The starting design is a 117-residue nanobody that has no well-defined way of sitting on its target, an acetaldehyde dehydrogenase from Alphaproteobacteria (the sequence may cover just one domain).

Target: MSPDLLPARVIATEAARKLLAEIKAEHGPVIFVQSGGCCDGSSPMCFKDGDYLIGSRDVRLGEVDGTPVWISESLYEIWKHSQMILDAAPGHGAGFSLDTGRGMCFLSKARVFSDAEWQALEA

Starting nanobody: QVQLQESGGGLVQPGGSLRLSCAASGSISSFHGVGWYRQAPGKQRELVAAILTSGSTNYADSVKGRFTISRDNAKNTVYLQMNSLKPEDTAVYYCTAWDASTSTDYWGQGTQVTVSS

Every structure and every shift in binding described here comes from computation, not measurement. Residues are numbered sequentially along each chain, without an antibody numbering scheme.

## Round 1: position 33

Does G to A at position 33 make a better binder? Yes, it is predicted to. The nanobody now settles into a definite pose, with this CDR1 alanine against the target's F96. The added methyl group may both fill a small gap beside the ring and steady the backbone. This becomes the working design.

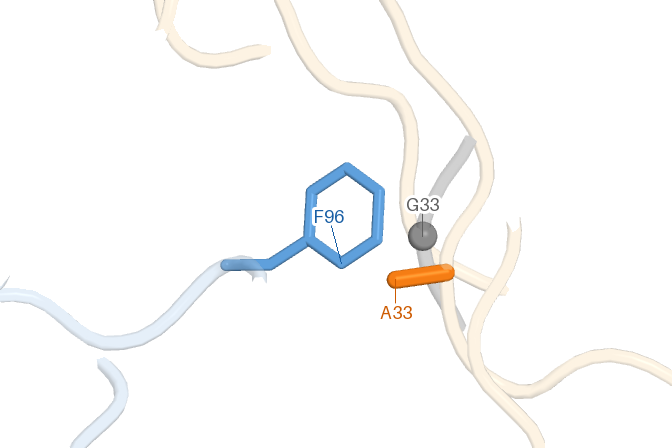
G to A at position 33 beside target F96, with the old residue in gray, the new in orange and the target in blue. Only one of the repeated predictions is pictured each time, with dashes for its possible hydrogen bonds; the description keeps to bonds found in a majority of the models.

## Round 2: positions 33 and 34

What should we expect from A to W at position 33 with V to L at position 34? Much weaker predicted binding. Binder A33 rested on target F96 and V34 grazed it, but the variant finds no reliable pose. Tryptophan may be too bulky here, though the leucine could contribute. Neither is kept.

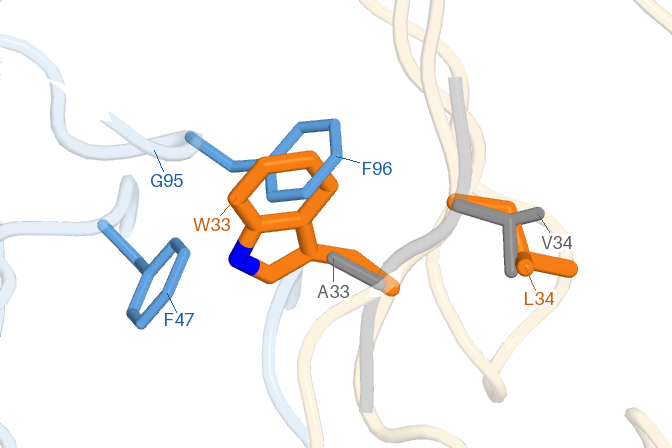
A to W at 33 and V to L at 34, laid onto the earlier pose near target F47, G95 and F96.

## Round 3: positions 54 and 58

With S to T at position 54 and N to R at position 58, is binding tighter or looser? Tighter, by prediction, and both CDR2 replacements are kept.

Binder N58 had no lasting contact, whereas the longer arginine hydrogen-bonds to the target backbone at F96 and S97 and lies against target L98. Binder T54 still touches target D51 and L53, but without serine's bond to the D51 backbone. Binder S56 and W98 also lose touch with target D51 and S35, respectively. Arginine's reach plausibly outweighs these losses, though it is not tested alone.

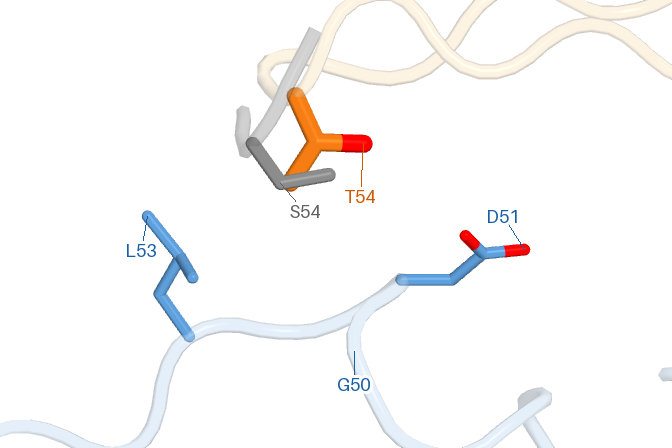
S to T at 54, with target G50, D51 and L53.

## Round 4: positions 33 and 52

Should A to M at position 33 with L to H at position 52 bind worse than the working design? Yes, the prediction is far worse. Binder A33 met target F96, and L52 met F47 and D51, but now no dependable pose emerges. Crowding at 33 or a more polar side chain beside F47 could be responsible. Both are dropped.

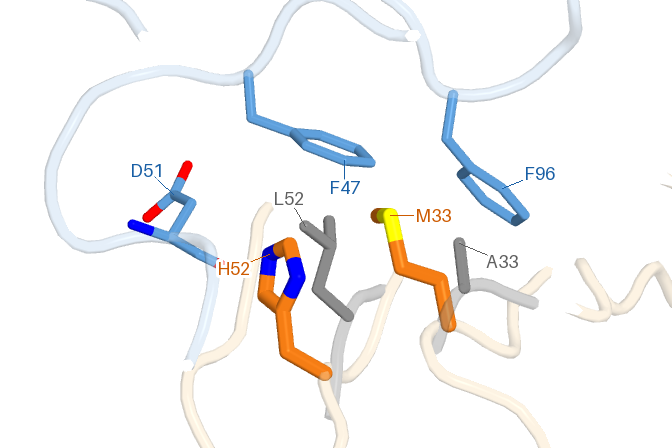
L to H at 52 and A to M at 33, with target F47, D51 and F96.

## Round 5: positions 32 and 100

Do H to D at position 32 and A to V at position 100 improve the binder? No, predicted binding weakens, and the working design stays.

Locally, both look attractive. Binder D32 adds a hydrogen bond to target Y52, which histidine only leaned on. In CDR3, V100 reaches beyond Y52 to target S35, M45 and F47, while its backbone bond moves from S35 to G36. But binder W98 trades target F47 and Y52 for G95, and binder Y37 loses G95. Perhaps valine and tryptophan compete for the same surface.

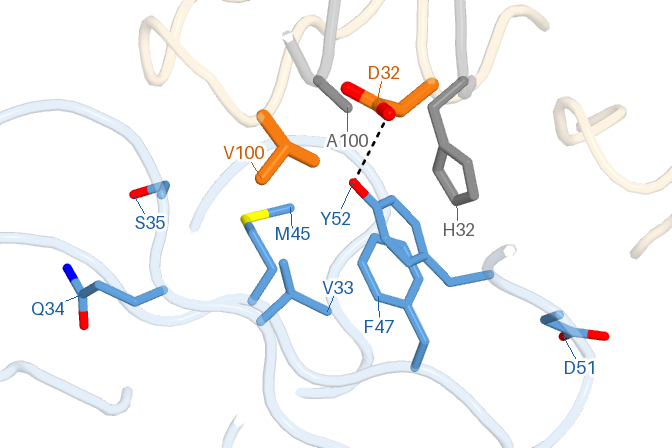
A to V at 100 and H to D at 32, with target S35, M45, F47 and Y52.

## Round 6: positions 52 and 103

What is the effect of L to I at position 52 with S to N at position 103? It is expected to diminish binding, so neither is adopted. Binder I52 keeps target D51 but loses F47. Binder N103 exchanges serine's hydrogen bond to the target's G36 backbone for one to S35. Isoleucine branches closer to the backbone than leucine, and the lost aromatic contact may be the main cost.

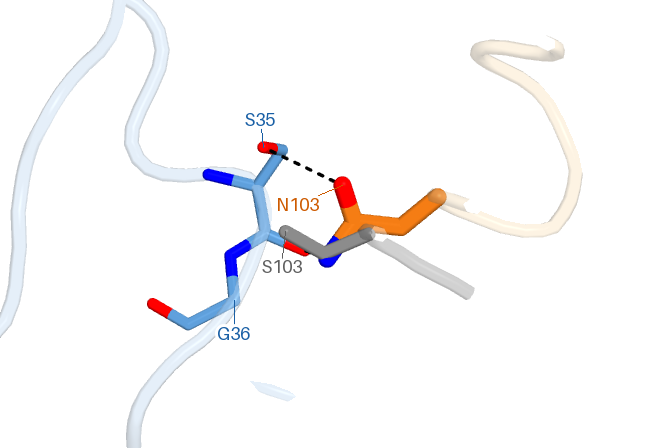
S to N at 103, with target S35 and G36.

## Round 7: positions 32, 52, 98 and 100

Does the nanobody hold more tightly or loosely with H to D at position 32, L to F at position 52, W to L at position 98 and A to V at position 100? More tightly, as modelled, and all four carry forward.

Binder F52 adds target F96 to leucine's contacts with F47 and D51. Binder L98 retains tryptophan's contacts with target M45, F47 and F96 but leaves Y52. Binder D32 and V100 still touch that tyrosine, and V100 gains F47.

D32 and V100 were unfavorable in round 5, so F52, L98 or both make the difference. One reading is that shrinking residue 98 makes room for the valine.

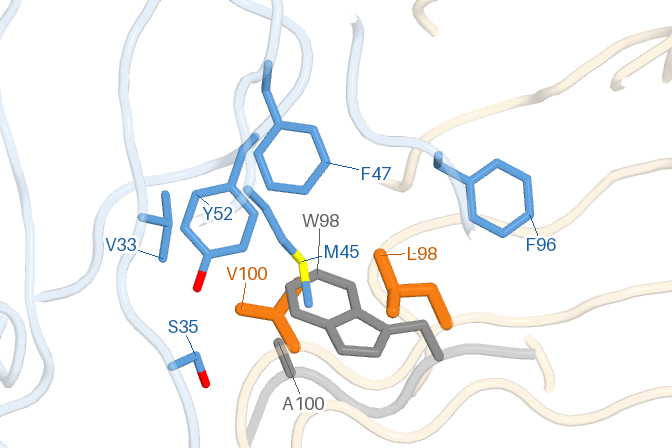
W to L at 98 and A to V at 100, with target M45, F47, Y52 and F96.

## Round 8: positions 33 and 35

Would A to P at position 33 with G to L at position 35 weaken binding? Yes, a large loss is predicted. Binder A33 sat against target F96 with G35 just brushing it, and the variant has no settled pose. Proline may distort the backbone, or leucine may crowd the ring. Both are discarded.

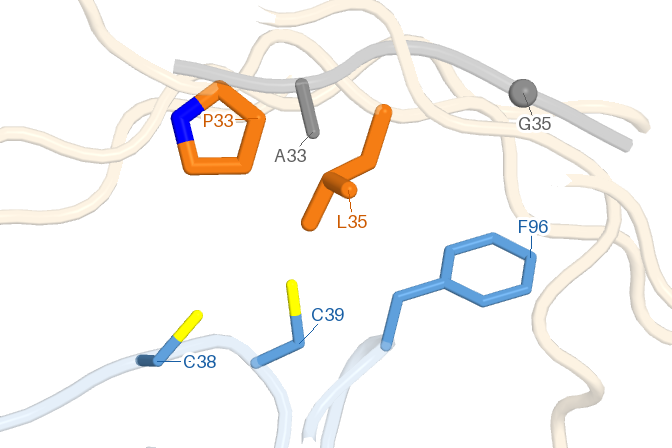
A to P at 33 and G to L at 35, with target C38, C39 and F96.

## Round 9: positions 33 and 98

Do A to F at position 33 and L to V at position 98 make a better binder? No, a far worse one by prediction, and neither stays. Binder F33 reaches target F47 as well as F96, but V98 gives up leucine's hold on M45, F47 and F96. Binder R58 also leaves target L98. Valine may be too short, or the new ring may push it away.

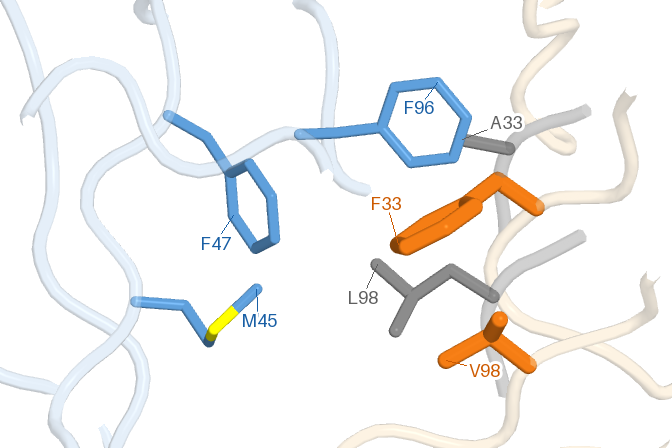
A to F at 33 and L to V at 98, with target M45, F47 and F96.

## Round 10: positions 33 and 103

What follows from A to L at position 33 with S to Q at position 103? Binding is expected to fall sharply, so the working design stands. Binder L33 adds target F47, and Q103 hydrogen-bonds to target S35 and the S43 backbone instead of G36. Meanwhile binder L98 loses F47, T54 its bond to G50, and R58 a salt bridge with D51. Bulk at 33 may displace better-placed neighbors.

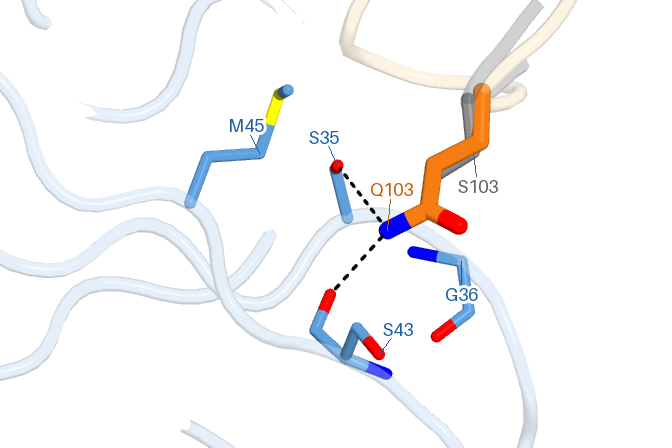
S to Q at 103, with target S35, G36, S43 and M45.

## Round 11: positions 102 and 103

Is binding tighter or looser with T to I at position 102 and S to N at position 103? Neither: it is computed to be about the same. Binder I102 skims target G36, where threonine had no stable contact, and N103 touches target S35 but lacks serine's bond to G36. Small gains and losses may cancel. The working design is unchanged.

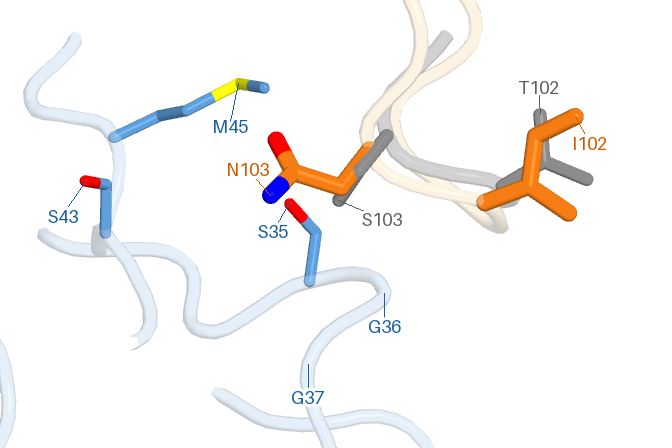
S to N at 103 and T to I at 102, with target S35, G36 and G37.

## Round 12: positions 53 and 103

Should T to R at position 53 with S to N at position 103 bind worse? No, it is predicted to bind better, and both join the working design.

Binder R53 reaches target L53, whereas threonine had no regular partner. Binder N103 lies against target S35 and G41, bonding to the G41 backbone instead of G36, and binder V100 takes up a backbone bond with G36. Since N103 also appeared in weaker and unchanged variants, arginine may supply the gain, or the two may cooperate.

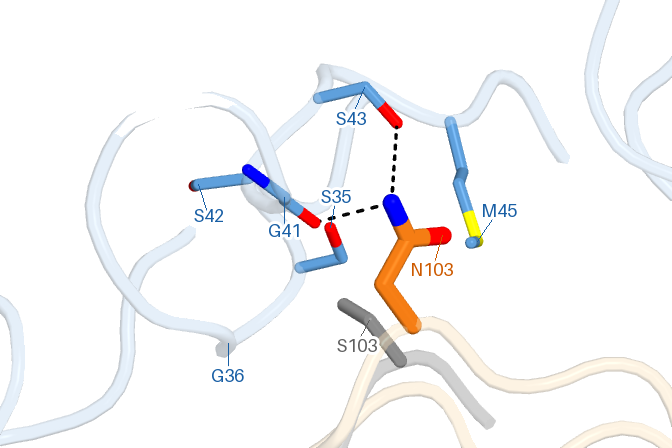
S to N at 103, with target S35, G36 and G41.

## Round 13: positions 52 and 56

Do F to N at position 52 and S to K at position 56 improve the binder? No, predicted binding is far weaker. Binder F52 covered target F47 and D51, and S56 hydrogen-bonded to D51, but the variant has no convincing pose. Lysine might seem suited to an aspartate, yet its length or the loss of the hydrophobic ring could outweigh that attraction. Neither is retained.

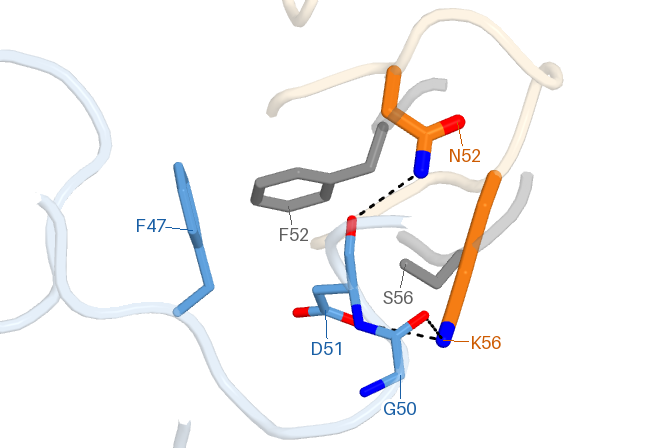
F to N at 52 and S to K at 56, with target F47, G50 and D51.

## Round 14: positions 102 and 103

How should T to S at position 102 with N to I at position 103 affect binding? They are expected to weaken it, and are set aside. Binder S102 loses threonine's faint touch on target G36 and G37. Binder I103 meets target S35 and G36, but its nonpolar side chain cannot replace asparagine's hydrogen bond to G41, probably the greater loss.

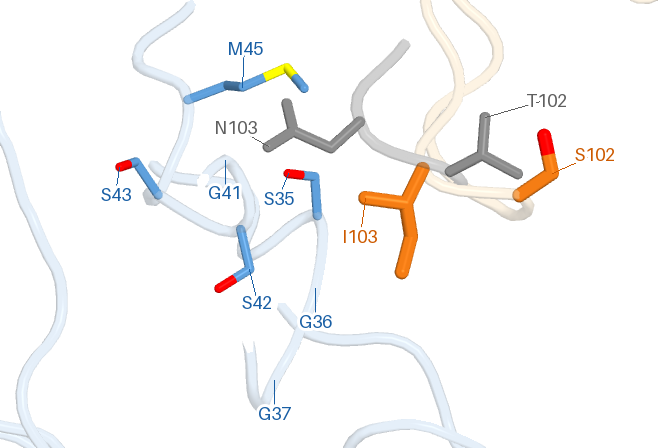
N to I at 103 and T to S at 102, with target S35, G36, G37 and G41.

## Round 15: positions 52 and 54

Do F to M at position 52 and T to S at position 54 tighten or loosen the grip? They loosen it in the model, so both are dropped. Binder M52 still meets target F47 and D51, while S54 keeps the backbone bond to D51 but loses that to G50. Binder R58's salt bridge and N103's bond to G41 also disappear. The more flexible side chains may brace the interface less well.

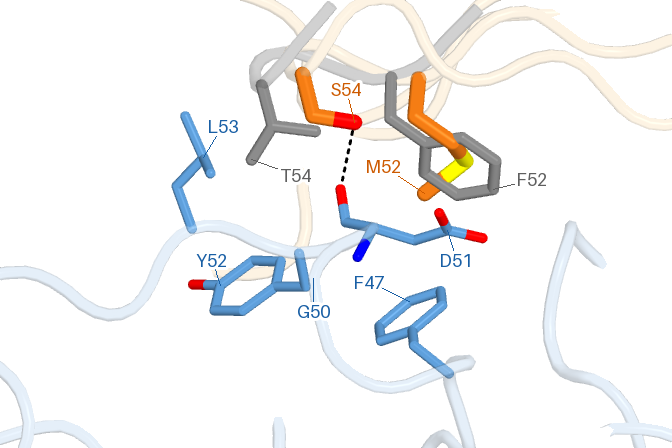
T to S at 54 and F to M at 52, with target F47, G50, D51 and L53.

## Round 16: positions 100 and 101

Would V to L at position 100 with S to L at position 101 bind worse? Yes, according to the prediction, and neither is kept. Binder L100 loses target M45, and its backbone bond shifts from G36 to S35. Binder L101 loses serine's light contact with target G36 and G37. Binder D32 and R53 also slip from their partners, suggesting that the larger side chains nudge the nanobody out of place.

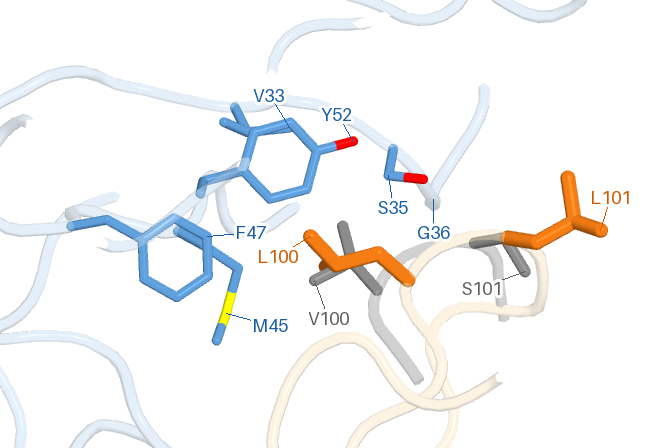
V to L at 100 and S to L at 101, with target S35, G36, M45, F47 and Y52.

## What this target wants

The best design is the one from round 12, with a confidently modelled interface and far better predicted binding than the start.

Final nanobody: QVQLQESGGGLVQPGGSLRLSCAASGSISSFDAVGWYRQAPGKQRELVAAIFRTGSTRYADSVKGRFTISRDNAKNTVYLQMNSLKPEDTAVYYCTALDVSTNTDYWGQGTQVTVSS

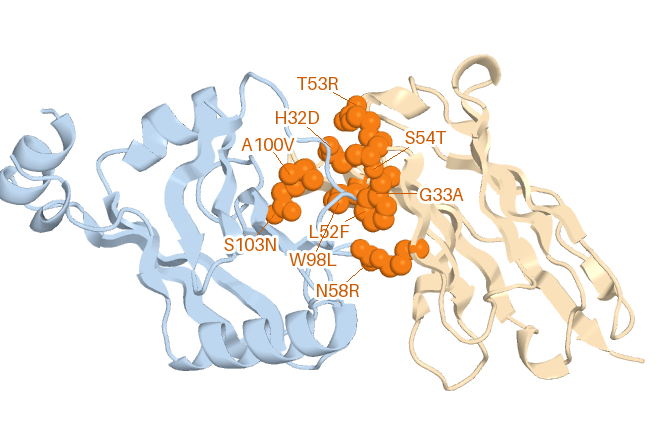
The final complex, with the target in pale blue, the binder in pale orange and the changed side chains as orange spheres.

The predictions favor a closely fitted hydrophobic center over target M45, F47, Y52 and F96. On the binder, that means a small alanine at 33, an aromatic ring at 52, leucine at 98 and a compact valine at 100. Binder L47, A50 and T96 help surround F96, while D32 touches Y52.

Around that center, they favor polar groups that often grip the target's backbone. Binder T54 bonds to G50 and D51, N103 to G41, and Y37 and D105 to G95. Binder R58 bonds to the F96 backbone and joins S56 in engaging target D51, while the long R53 reaches target L53.

They argue against anything larger than alanine at binder position 33, polar residues at 52, and extra bulk at 100 and 101, although each of those replacements was tried alongside another. A side chain that gains contacts of its own can still come with weaker predicted binding when its neighbors lose theirs.